Client: The target is a MarR family DNA-binding transcriptional regulator from the Pseudomonas syringae group.

Target sequence: MLDLKNTADQQRAMEAFFFGYQAFTAKADEMLDKRGFSRVHQRIVFFIARYPGLSVKELLTALGVSKQALNAPLRQLIAMDLVRSTTGQTDKRKRLLELTEEGMKFEHSLRREQVKLLQRVFADAGQAAVDGWMAVNEALGLTLQSSARPTGSDVD

Starting minibinder: SEEEKKELEELADRLMEWAKLYMKVFLGGDENDEEGQKLYEKLKKKFKERLEEFDKGKSYKEVKRELYDDFQDFVNKIEEEADKR

Computed backbone of the complex, before any changes:
Amino acid sequence: MLDLKNTADQQRAMEAFFFGYQAFTAKADEMLDKRGFSRVHQRIVFFIARYPGLSVKELLTALGVSKQALNAPLRQLIAMDLVRSTTGQTDKRKRLLELTEEGMKFEHSLRREQVKLLQRVFADAGQAAVDGWMAVNEALGLTLQSSARPTGSDVD
Amino acid sequence: SEEEKKELEELADRLMEWAKLYMKVFLGGDENDEEGQKLYEKLKKKFKERLEEFDKGKSYKEVKRELYDDFQDFVNKIEEEADKR
């Protein structure tokens, strides 16, 4: 039984979470690396897929980064024809973002690899473990609700 | 407001266009694909209901969120259908 008053169990729990996440991202990271991309590129295409037509301003809020930190990765995605930027019809100063067909395929392929790993691990671990995993991760996510975590309200 | 209604209608229209692109990319774009077309028509009906809810007083923010949530549910179902094939 895991006891977080015990230093070895603290380390064991932290290692499990750290290496579990590392395994979860490993294939997606490999696919990103082949294109000269990093995790920020995946986060960009993820939010554009979730909220097609979101503005650059809304994307900055969702990512919690400066415009300077966003500009180069976004330009790369546009130059590689994975993201398209258009001018807003109501407000011509707004830059709106959507995935191209290739961008849709790319975003899906990254997410599919992560889902495939989860499906295998969940099948081996059993439903009780999956339920516990969801409960723990949802609780952790709630600790971020006062910060830049994207939600539907952030896009509004 | 009339501006908010116009923005919601424009968003719904664009999401329906992106829905067609997702069907093309993941299901091949066959207009005779019964499962794809069924999902598309359900999404279209849902969007009409959301715009009516706005007309009846539901907030702009809530309706906008619901349009995106309905769209994402559609995309998830398209991807599930593609995985079966």
């Amino acid at each position: 039984m895991l006891d977080l008053k015990n230093t070895a169990d603290q380390q064991r729990a932290m290692e499990a979470f750290f290496f579990g996440y590392q395994a979860f991202t490993a294939k997606a990271d490999e696919m990103l690396d082949k294109r000269g991309f990093s995790r920020v590129h995946q986060r960009i295409v993820f939010f554009i897929a979730r909220y097609p037509g979101l503005s650059v301003k809304e994307l900055l809020t969702a990512l919690g980064v400066s415009k300077q930190a966003l500009n180069a990765p976004l330009r790369q995605l546009i130059a590689m024809d994975l993201v398209r930027s258009t001018t807003g019809q109501t407000d011509k100063r707004k830059r709106l973002l959507e995935l191209t067909e290739e961008g849709m395929k790319f975003e899906h392929s990254l997410r599919r690899e992560q889902v495939k790993l989860l499906q295998r691990v969940f099948a081996d671990a059993g439903q009780a473990a999956v339920d516990g995993w969801m409960a723990v991760n949802e609780a952790l996510g709630l600790t971020l609700q006062s910060s830049a975590r994207p939600t539907g309200s952030d896009v509004d | 407001s009339e501006e908010e209604k116009k923005e919601l209608e424009e968003l719904a229209d664009r999401l329906m266009e992106w829905a067609k692109l997702y069907m093309k990319v993941f299901l091949g774009g066959d207009e005779n694909d019964e499962e794809g077309q069924k999902l598309y028509e359900k999404l279209k009906k849902k969007f009409k209901e959301r715009l009516e809810e706005f007309d009846k007083g539901k907030s702009y923010k809530e309706v906008k969120r619901e349009l995106y949530d309905d769209f994402q549910d559609f995309v998830n179902k398209i991807e599930e259908e593609a995985d079966k094939r």

Consultant: All structures and binding outcomes here are computed predictions, and none has been measured.

Client: Binder L15 rests on target P52, and binder Y22 on target M104. Does a variant with L15->R and Y22->W outperform the starting design?

Consultant: No, it is predicted to bind far worse, and is dropped. It has no reliable pose, so contacts cannot explain why. A charge against proline or a larger ring against methionine could be responsible.

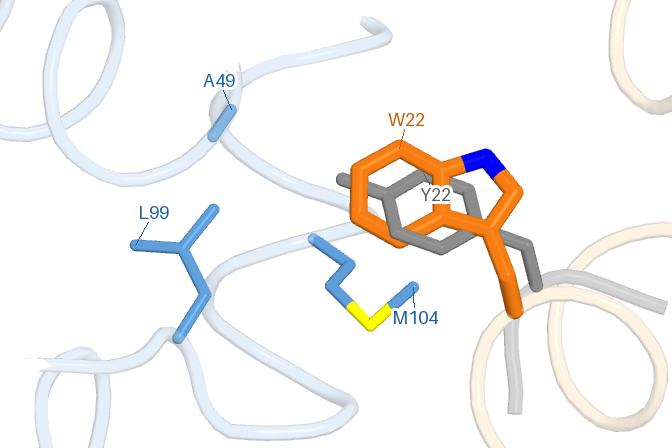
Y22->W near target A49, L99 and M104, with the old side chain gray, the new one orange and target residues blue. Each close-up shows one of several predicted models, with close polar atoms joined by dashes; the text goes by what most predictions agree on, which may be fewer bonds.

Client: Binder E7 grazes target T90, and L21 lies against target M104. Do E7->D and L21->F raise, lower or preserve binding?

Consultant: They lower predicted binding sharply, so the starting design stays. D7 has no steady contact, and F21 still meets M104. Binder D83 gains a salt bridge to target R112, but binder Y68 loses its hydrogen bond to the target's P52 backbone. The rigid ring may shift how the helices sit.

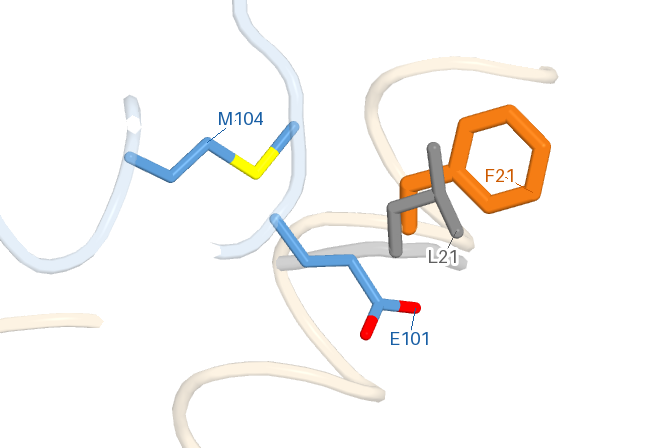
L21->F near target E101 and M104.

Client: Could L21->W with K64->T weaken the interaction? L21 touches target M104, and K64 forms a salt bridge with target E58.

Consultant: Yes, predicted binding falls steeply, and neither is kept. No dependable pose emerges. Both aromatic substitutions at 21 come with large losses, suggesting limited room, although threonine also cannot supply K64's charge.

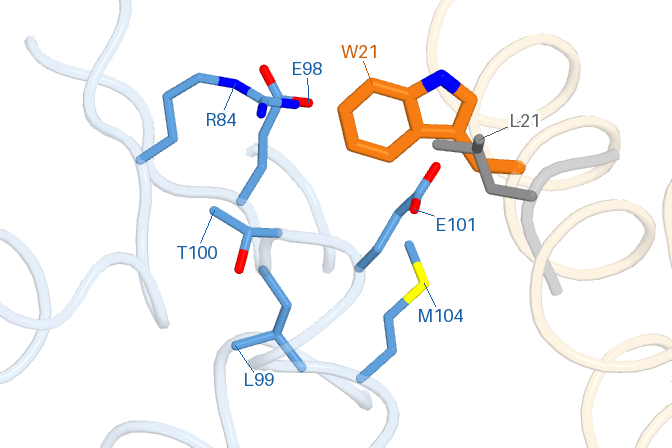
L21->W near target E98, L99, E101 and M104.

Client: M23 has no steady target contact, and F71 sits on target P52. In which direction do M23->K and F71->Y push binding?

Consultant: Upward in the predictions, making this the best design so far. Y71 stays on P52, K23 makes no steady contact, and binder F26 now reaches target M104. Tyrosine keeps a ring against proline while adding a polar edge, but the contacts don't show which substitution helps.

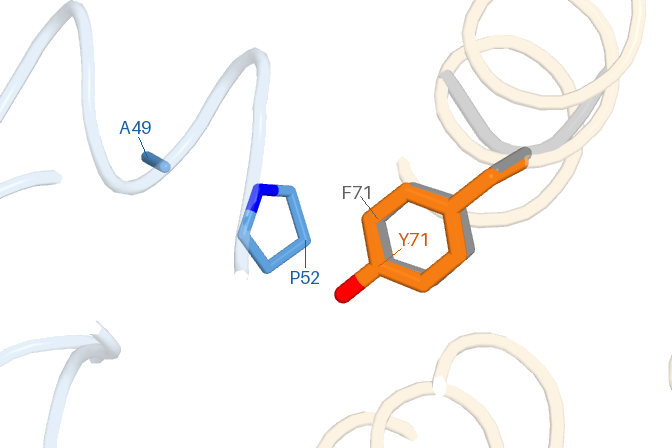
F71->Y near target A49 and P52.

Client: L15 leans on target P52, while E79 touches target H108 and pairs with R111. Is L15->I with E79->V a neutral change?

Consultant: No, it is predicted to be detrimental and is set aside. I15 only brushes P52. V79 keeps H108 but loses the salt bridge, and a new one between binder D83 and target R112 apparently doesn't compensate. Looser packing or the missing charge could account for it.

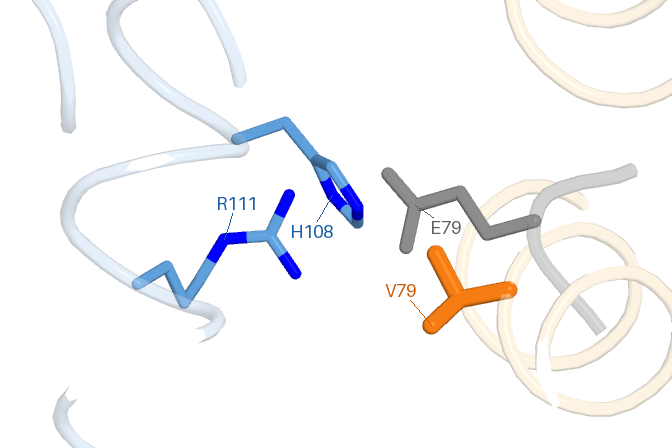
E79->V near target H108 and R111.

Client: Y22 contacts target M104, and E79 target H108 and R111. Does the variant with Y22->F and E79->R outperform the best design so far?

Consultant: No, it is expected to underperform badly and is discarded. Its placement is too uncertain to read contacts from. Arginine would put a positive charge near target R111 and R112, so repulsion is plausible, though losing Y22's hydroxyl may matter too.

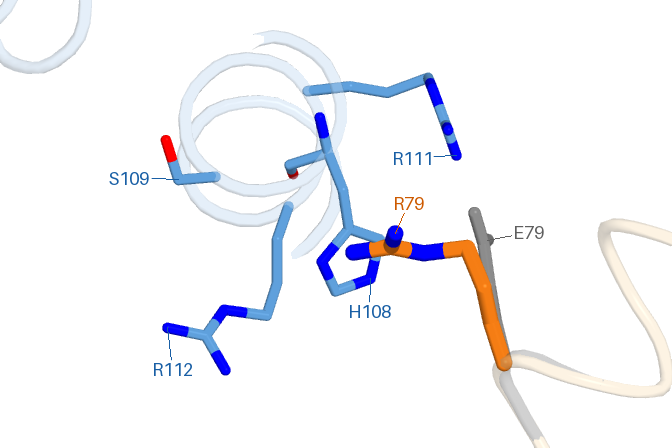
E79->R, laid onto the earlier design's pose, near target H108, R111 and R112.

Client: W18 lies against target P52, G53 and E98, hydrogen bonding to E98. N41 would replace an E41 that has no steady contact. Do W18->Q and E41->N raise, lower or preserve binding?

Consultant: They raise predicted binding, and this becomes the best design so far. Q18 touches P52, E98 and M104 and hydrogen bonds to the target's L99 backbone, while N41 stays off the target. Binder K6 gains a backbone hydrogen bond with target T90, and binder E7 pairs with target K94, though near acidic D91. The slimmer glutamine may let the first helix settle against that loop.

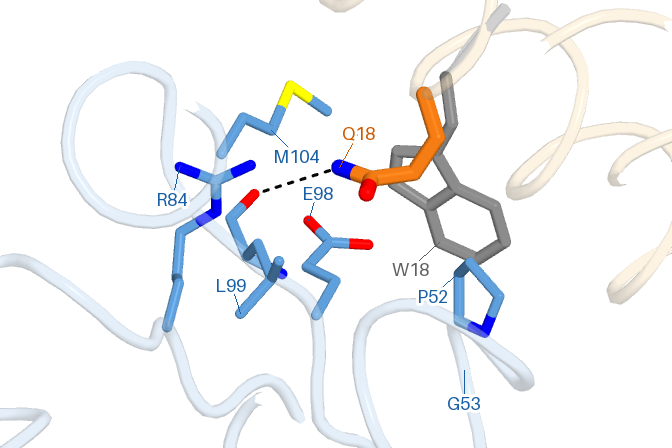
W18->Q near target P52, E98, L99 and M104.

Client: E7 now sits by target T90, D91 and K94, and Y71 on target P52. Could E7->R with Y71->E weaken the interaction?

Consultant: Yes, the prediction is weaker, so neither carries forward. R7 keeps T90 but loses the K94 salt bridge, binder K6 loses its hydrogen bond, and E71 hardly reaches P52. Escaping like-charged D91 seems not to repay those losses, and glutamate offers proline no flat face.

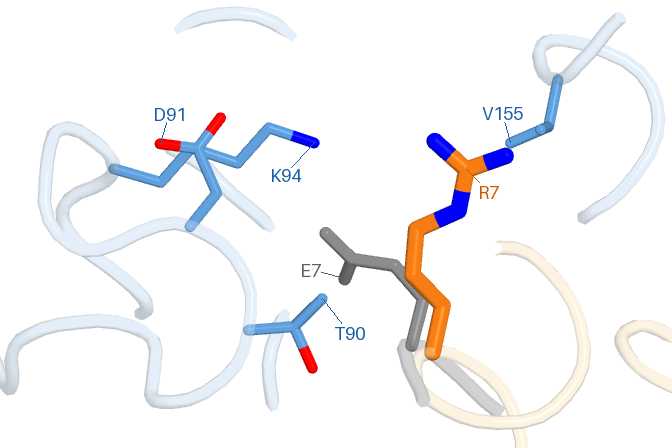
E7->R near target T90, D91 and K94.

Client: R14 hydrogen bonds to target T86 and the T87 backbone, touches L96 and pairs with E98. Y71 covers target P52. Which way do R14->I and Y71->W push binding?

Consultant: Nowhere; predicted binding stays about level, and the best design so far stands. I14 trades its polar network for contact with target G53, and K6's bond goes. W71 keeps P52 and hydrogen bonds to the target's A49 backbone. That gain may offset the losses, or R14 may matter less than its contacts suggest.

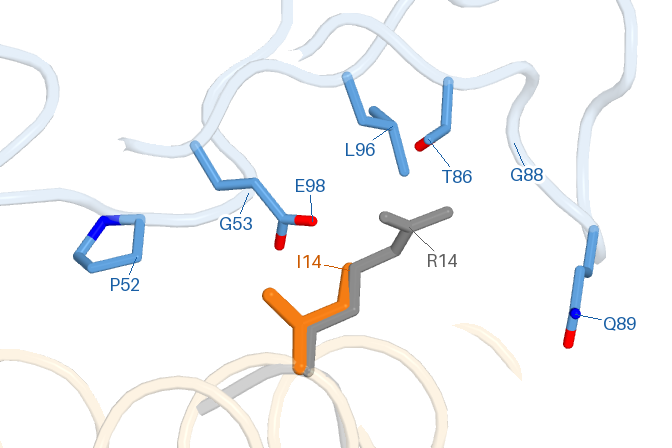
R14->I near target G53, T86, L96 and E98.

Client: E10 lies along target G88 and Q89, hydrogen bonding to Q89 and T90. Q18 touches target P52, E98 and M104 and bonds to L99. Is E10->D with Q18->W neutral?

Consultant: No, it is predicted to be strongly detrimental and is not kept. W18 resumes its old contacts without the L99 bond, D10 only skims the loop, and the K6 and E7 links to T90 and K94 vanish. This supports glutamine at 18, but aspartate's shorter reach may share the blame.

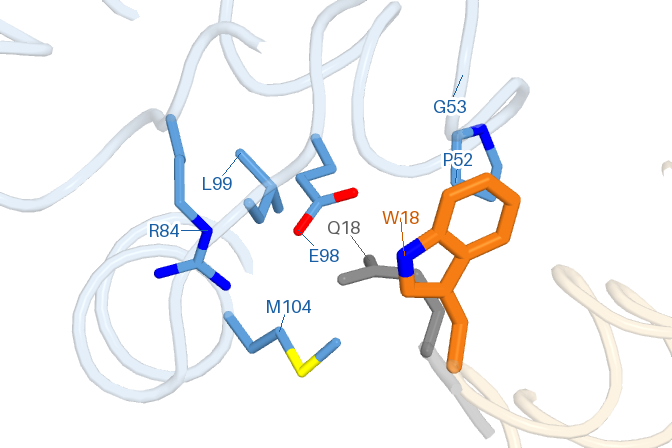
Q18->W near target P52, G53, E98 and L99.

Client: F26 touches target M104 and H108, and Q72 target R50. Does the variant with F26->M and Q72->E outperform the best design so far?

Consultant: No, they are predicted to perform alike, so nothing changes. M26 keeps only H108, binder V25 moves from target K105 to M104, and E72 adds a salt bridge with R50. Exposed charge pairs often add little, or this one may balance the smaller contact at 26.

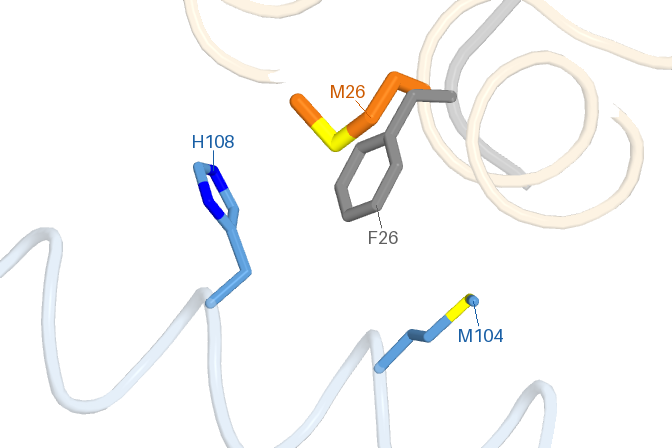
F26->M near target M104 and H108.

Client: R14 engages target T86, T87, L96 and E98, and V25 touches target E101 and K105. Do R14->H and V25->L raise, lower or preserve binding?

Consultant: They lower it in the model and are dropped. H14 touches P52 and hydrogen bonds to E98 but loses the other partners. L25 trades E101 for M104, which binder F26 stops touching, and K6's bond disappears. Since the isoleucine variant held level without R14, crowding by L25 may contribute.

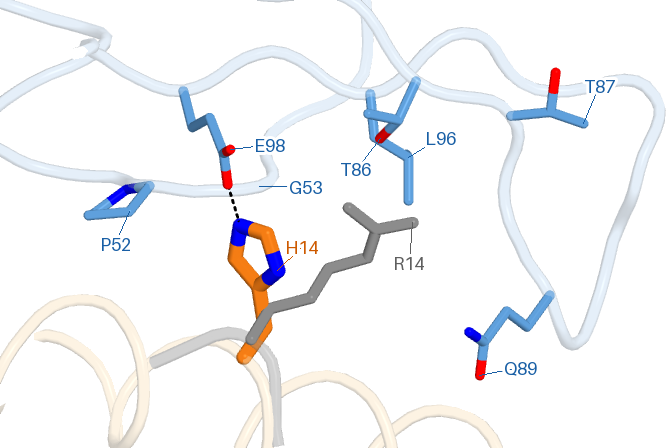
R14->H near target P52, T86, T87 and E98.

Client: L15 meets target P52, and F26 target M104 and H108. Could L15->F with F26->Y weaken the interaction?

Consultant: Yes, a large drop is predicted, and both are left behind. Y26 gives up M104 but hydrogen bonds to target H108 and R111. F15 stays on P52, while binder Y68 loses both its packing and its hydrogen bond there. The added ring may displace Y68, outweighing the new bonds.

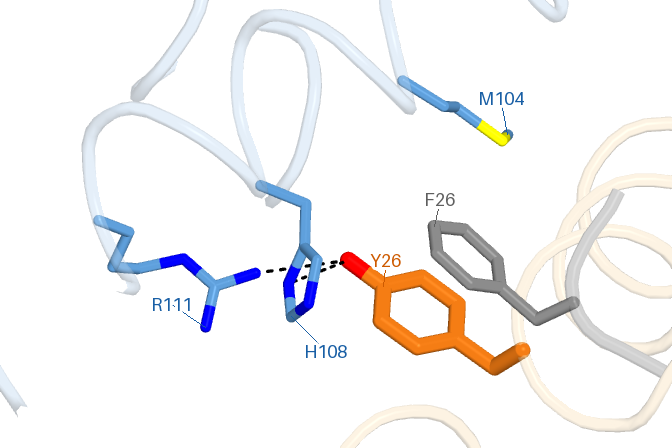
F26->Y near target M104, H108 and R111.

Client: L21 touches target E101 and M104, and D69 pairs with target R50. In which direction do L21->M and D69->F push binding?

Consultant: Neither way appreciably, by prediction, so the best design so far remains. M21 keeps both neighbors and adds target T100, perhaps bending where rings cannot. F69 has no steady contact and K6's bond is lost, but binder Q72 gains one to the R50 backbone. The D69 salt bridge looks dispensable.

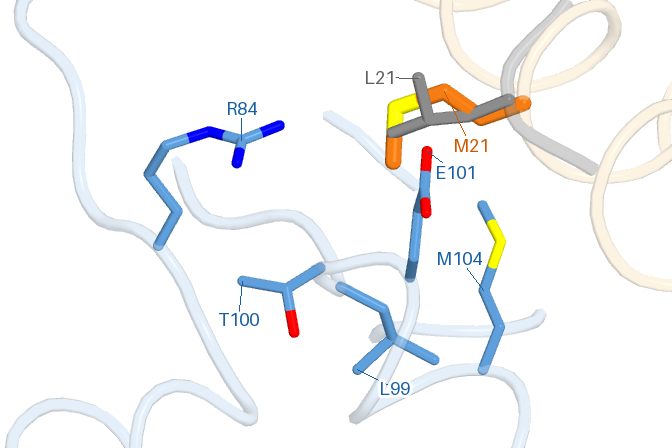
L21->M near target T100, E101 and M104.

Client: F47 has no steady target contact, and Q72 lies along target R50. Is F47->L with Q72->M neutral?

Consultant: Yes, it is predicted to be neutral and isn't adopted. L47 stays off the target, and M72 still lies along R50. Glutamine, glutamate and methionine can all line arginine's long side chain, which may explain the tolerance.

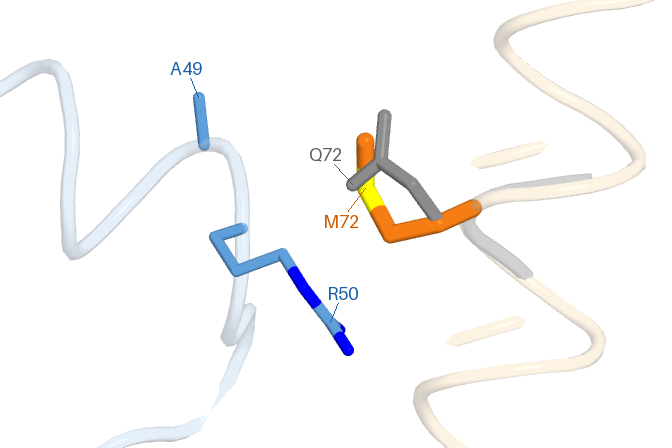
Q72->M near target A49 and R50.

Client: L21 contacts target E101 and M104, and D83 grazes target R112. Does the variant with L21->A and D83->N outperform the best design so far?

Consultant: No, their computed binding is similar, so it isn't taken up. A21 still touches M104, and N83 has no steady contact. Position 21 seems to tolerate shrinking much better than aromatic bulk.

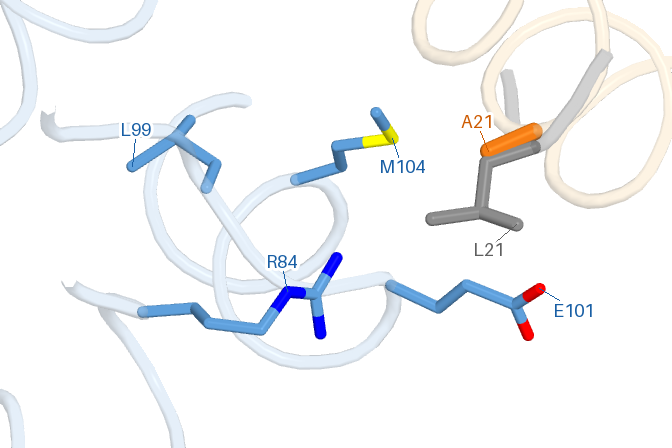
L21->A near target E101 and M104.

Client: L15 rests on target P52. Y68 touches target Y51, P52 and V155 and bonds to the P52 backbone. Do L15->V and Y68->W raise, lower or preserve binding?

Consultant: They roughly preserve predicted binding, leaving the best design so far in place. V15 keeps P52. W68 retains Y51 and the backbone bond and reaches target L54 and P150, while binder R14 loses its E98 salt bridge. Another aromatic hydrogen bond donor apparently serves at 68.

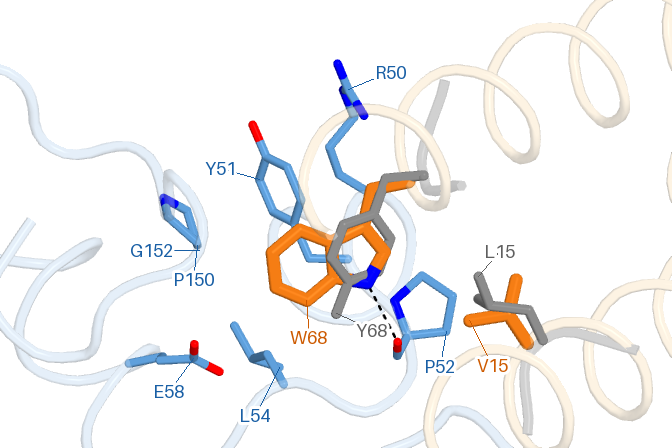
Y68->W and L15->V near target Y51, P52, L54 and P150.

Client: E7 touches target T90 and pairs with K94, and Y68 engages target Y51, P52 and V155. Could E7->D with Y68->G weaken the interaction?

Consultant: Yes, it is expected to weaken it, and is not kept. D7 loses the salt bridge, K6 loses its bond, and G68 merely brushes target R50. Glycine removes the ring and its hydrogen bond and may loosen the helix, though both D7 variants fare poorly, so the blame is uncertain.

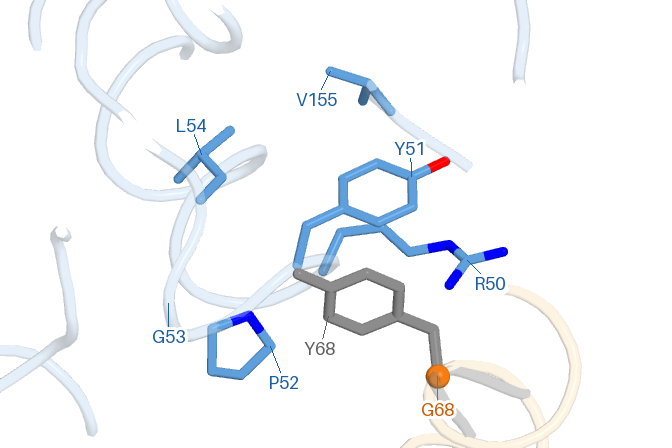
Y68->G near target R50, Y51, P52 and V155.

Client: Which design comes out best overall?

Consultant: The one carrying W18->Q, M23->K, E41->N and F71->Y. It has a confidently modelled interface and is predicted to bind far better than the start.

Its sequence: SEEEKKELEELADRLMEQAKLYKKVFLGGDENDEEGQKLYNKLKKKFKERLEEFDKGKSYKEVKRELYDDYQDFVNKIEEEADKR

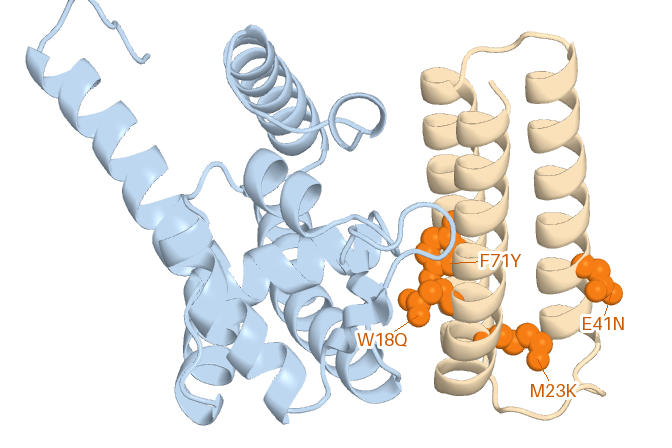
The final complex, with the target pale blue, the binder pale orange and side chains that differ from the start as orange spheres.

Client: What does this target want from a binder?

Consultant: The predictions favor a snug cover for target P52: leucine or valine at binder position 15, and tyrosine or tryptophan at 68 and 71. They favor glutamine at 18, reaching the target's L99 backbone, and a nonpolar patch over target M104 and H108, made of a nonaromatic residue at 21, Y22, V25 and phenylalanine or methionine at 26. Glutamates suit binder positions 7 and 10, beside the target's T90 loop, and 79, beside target R111. Binder positions 69, 72 and 83 look tolerant.

They disfavor rings at 15 and 21, arginine at 15 or 79, shortened acids at 7 and 10, a return to tryptophan at 18, and removing the rings at 68 or 71. Because the substitutions come in pairs, each preference is an inference.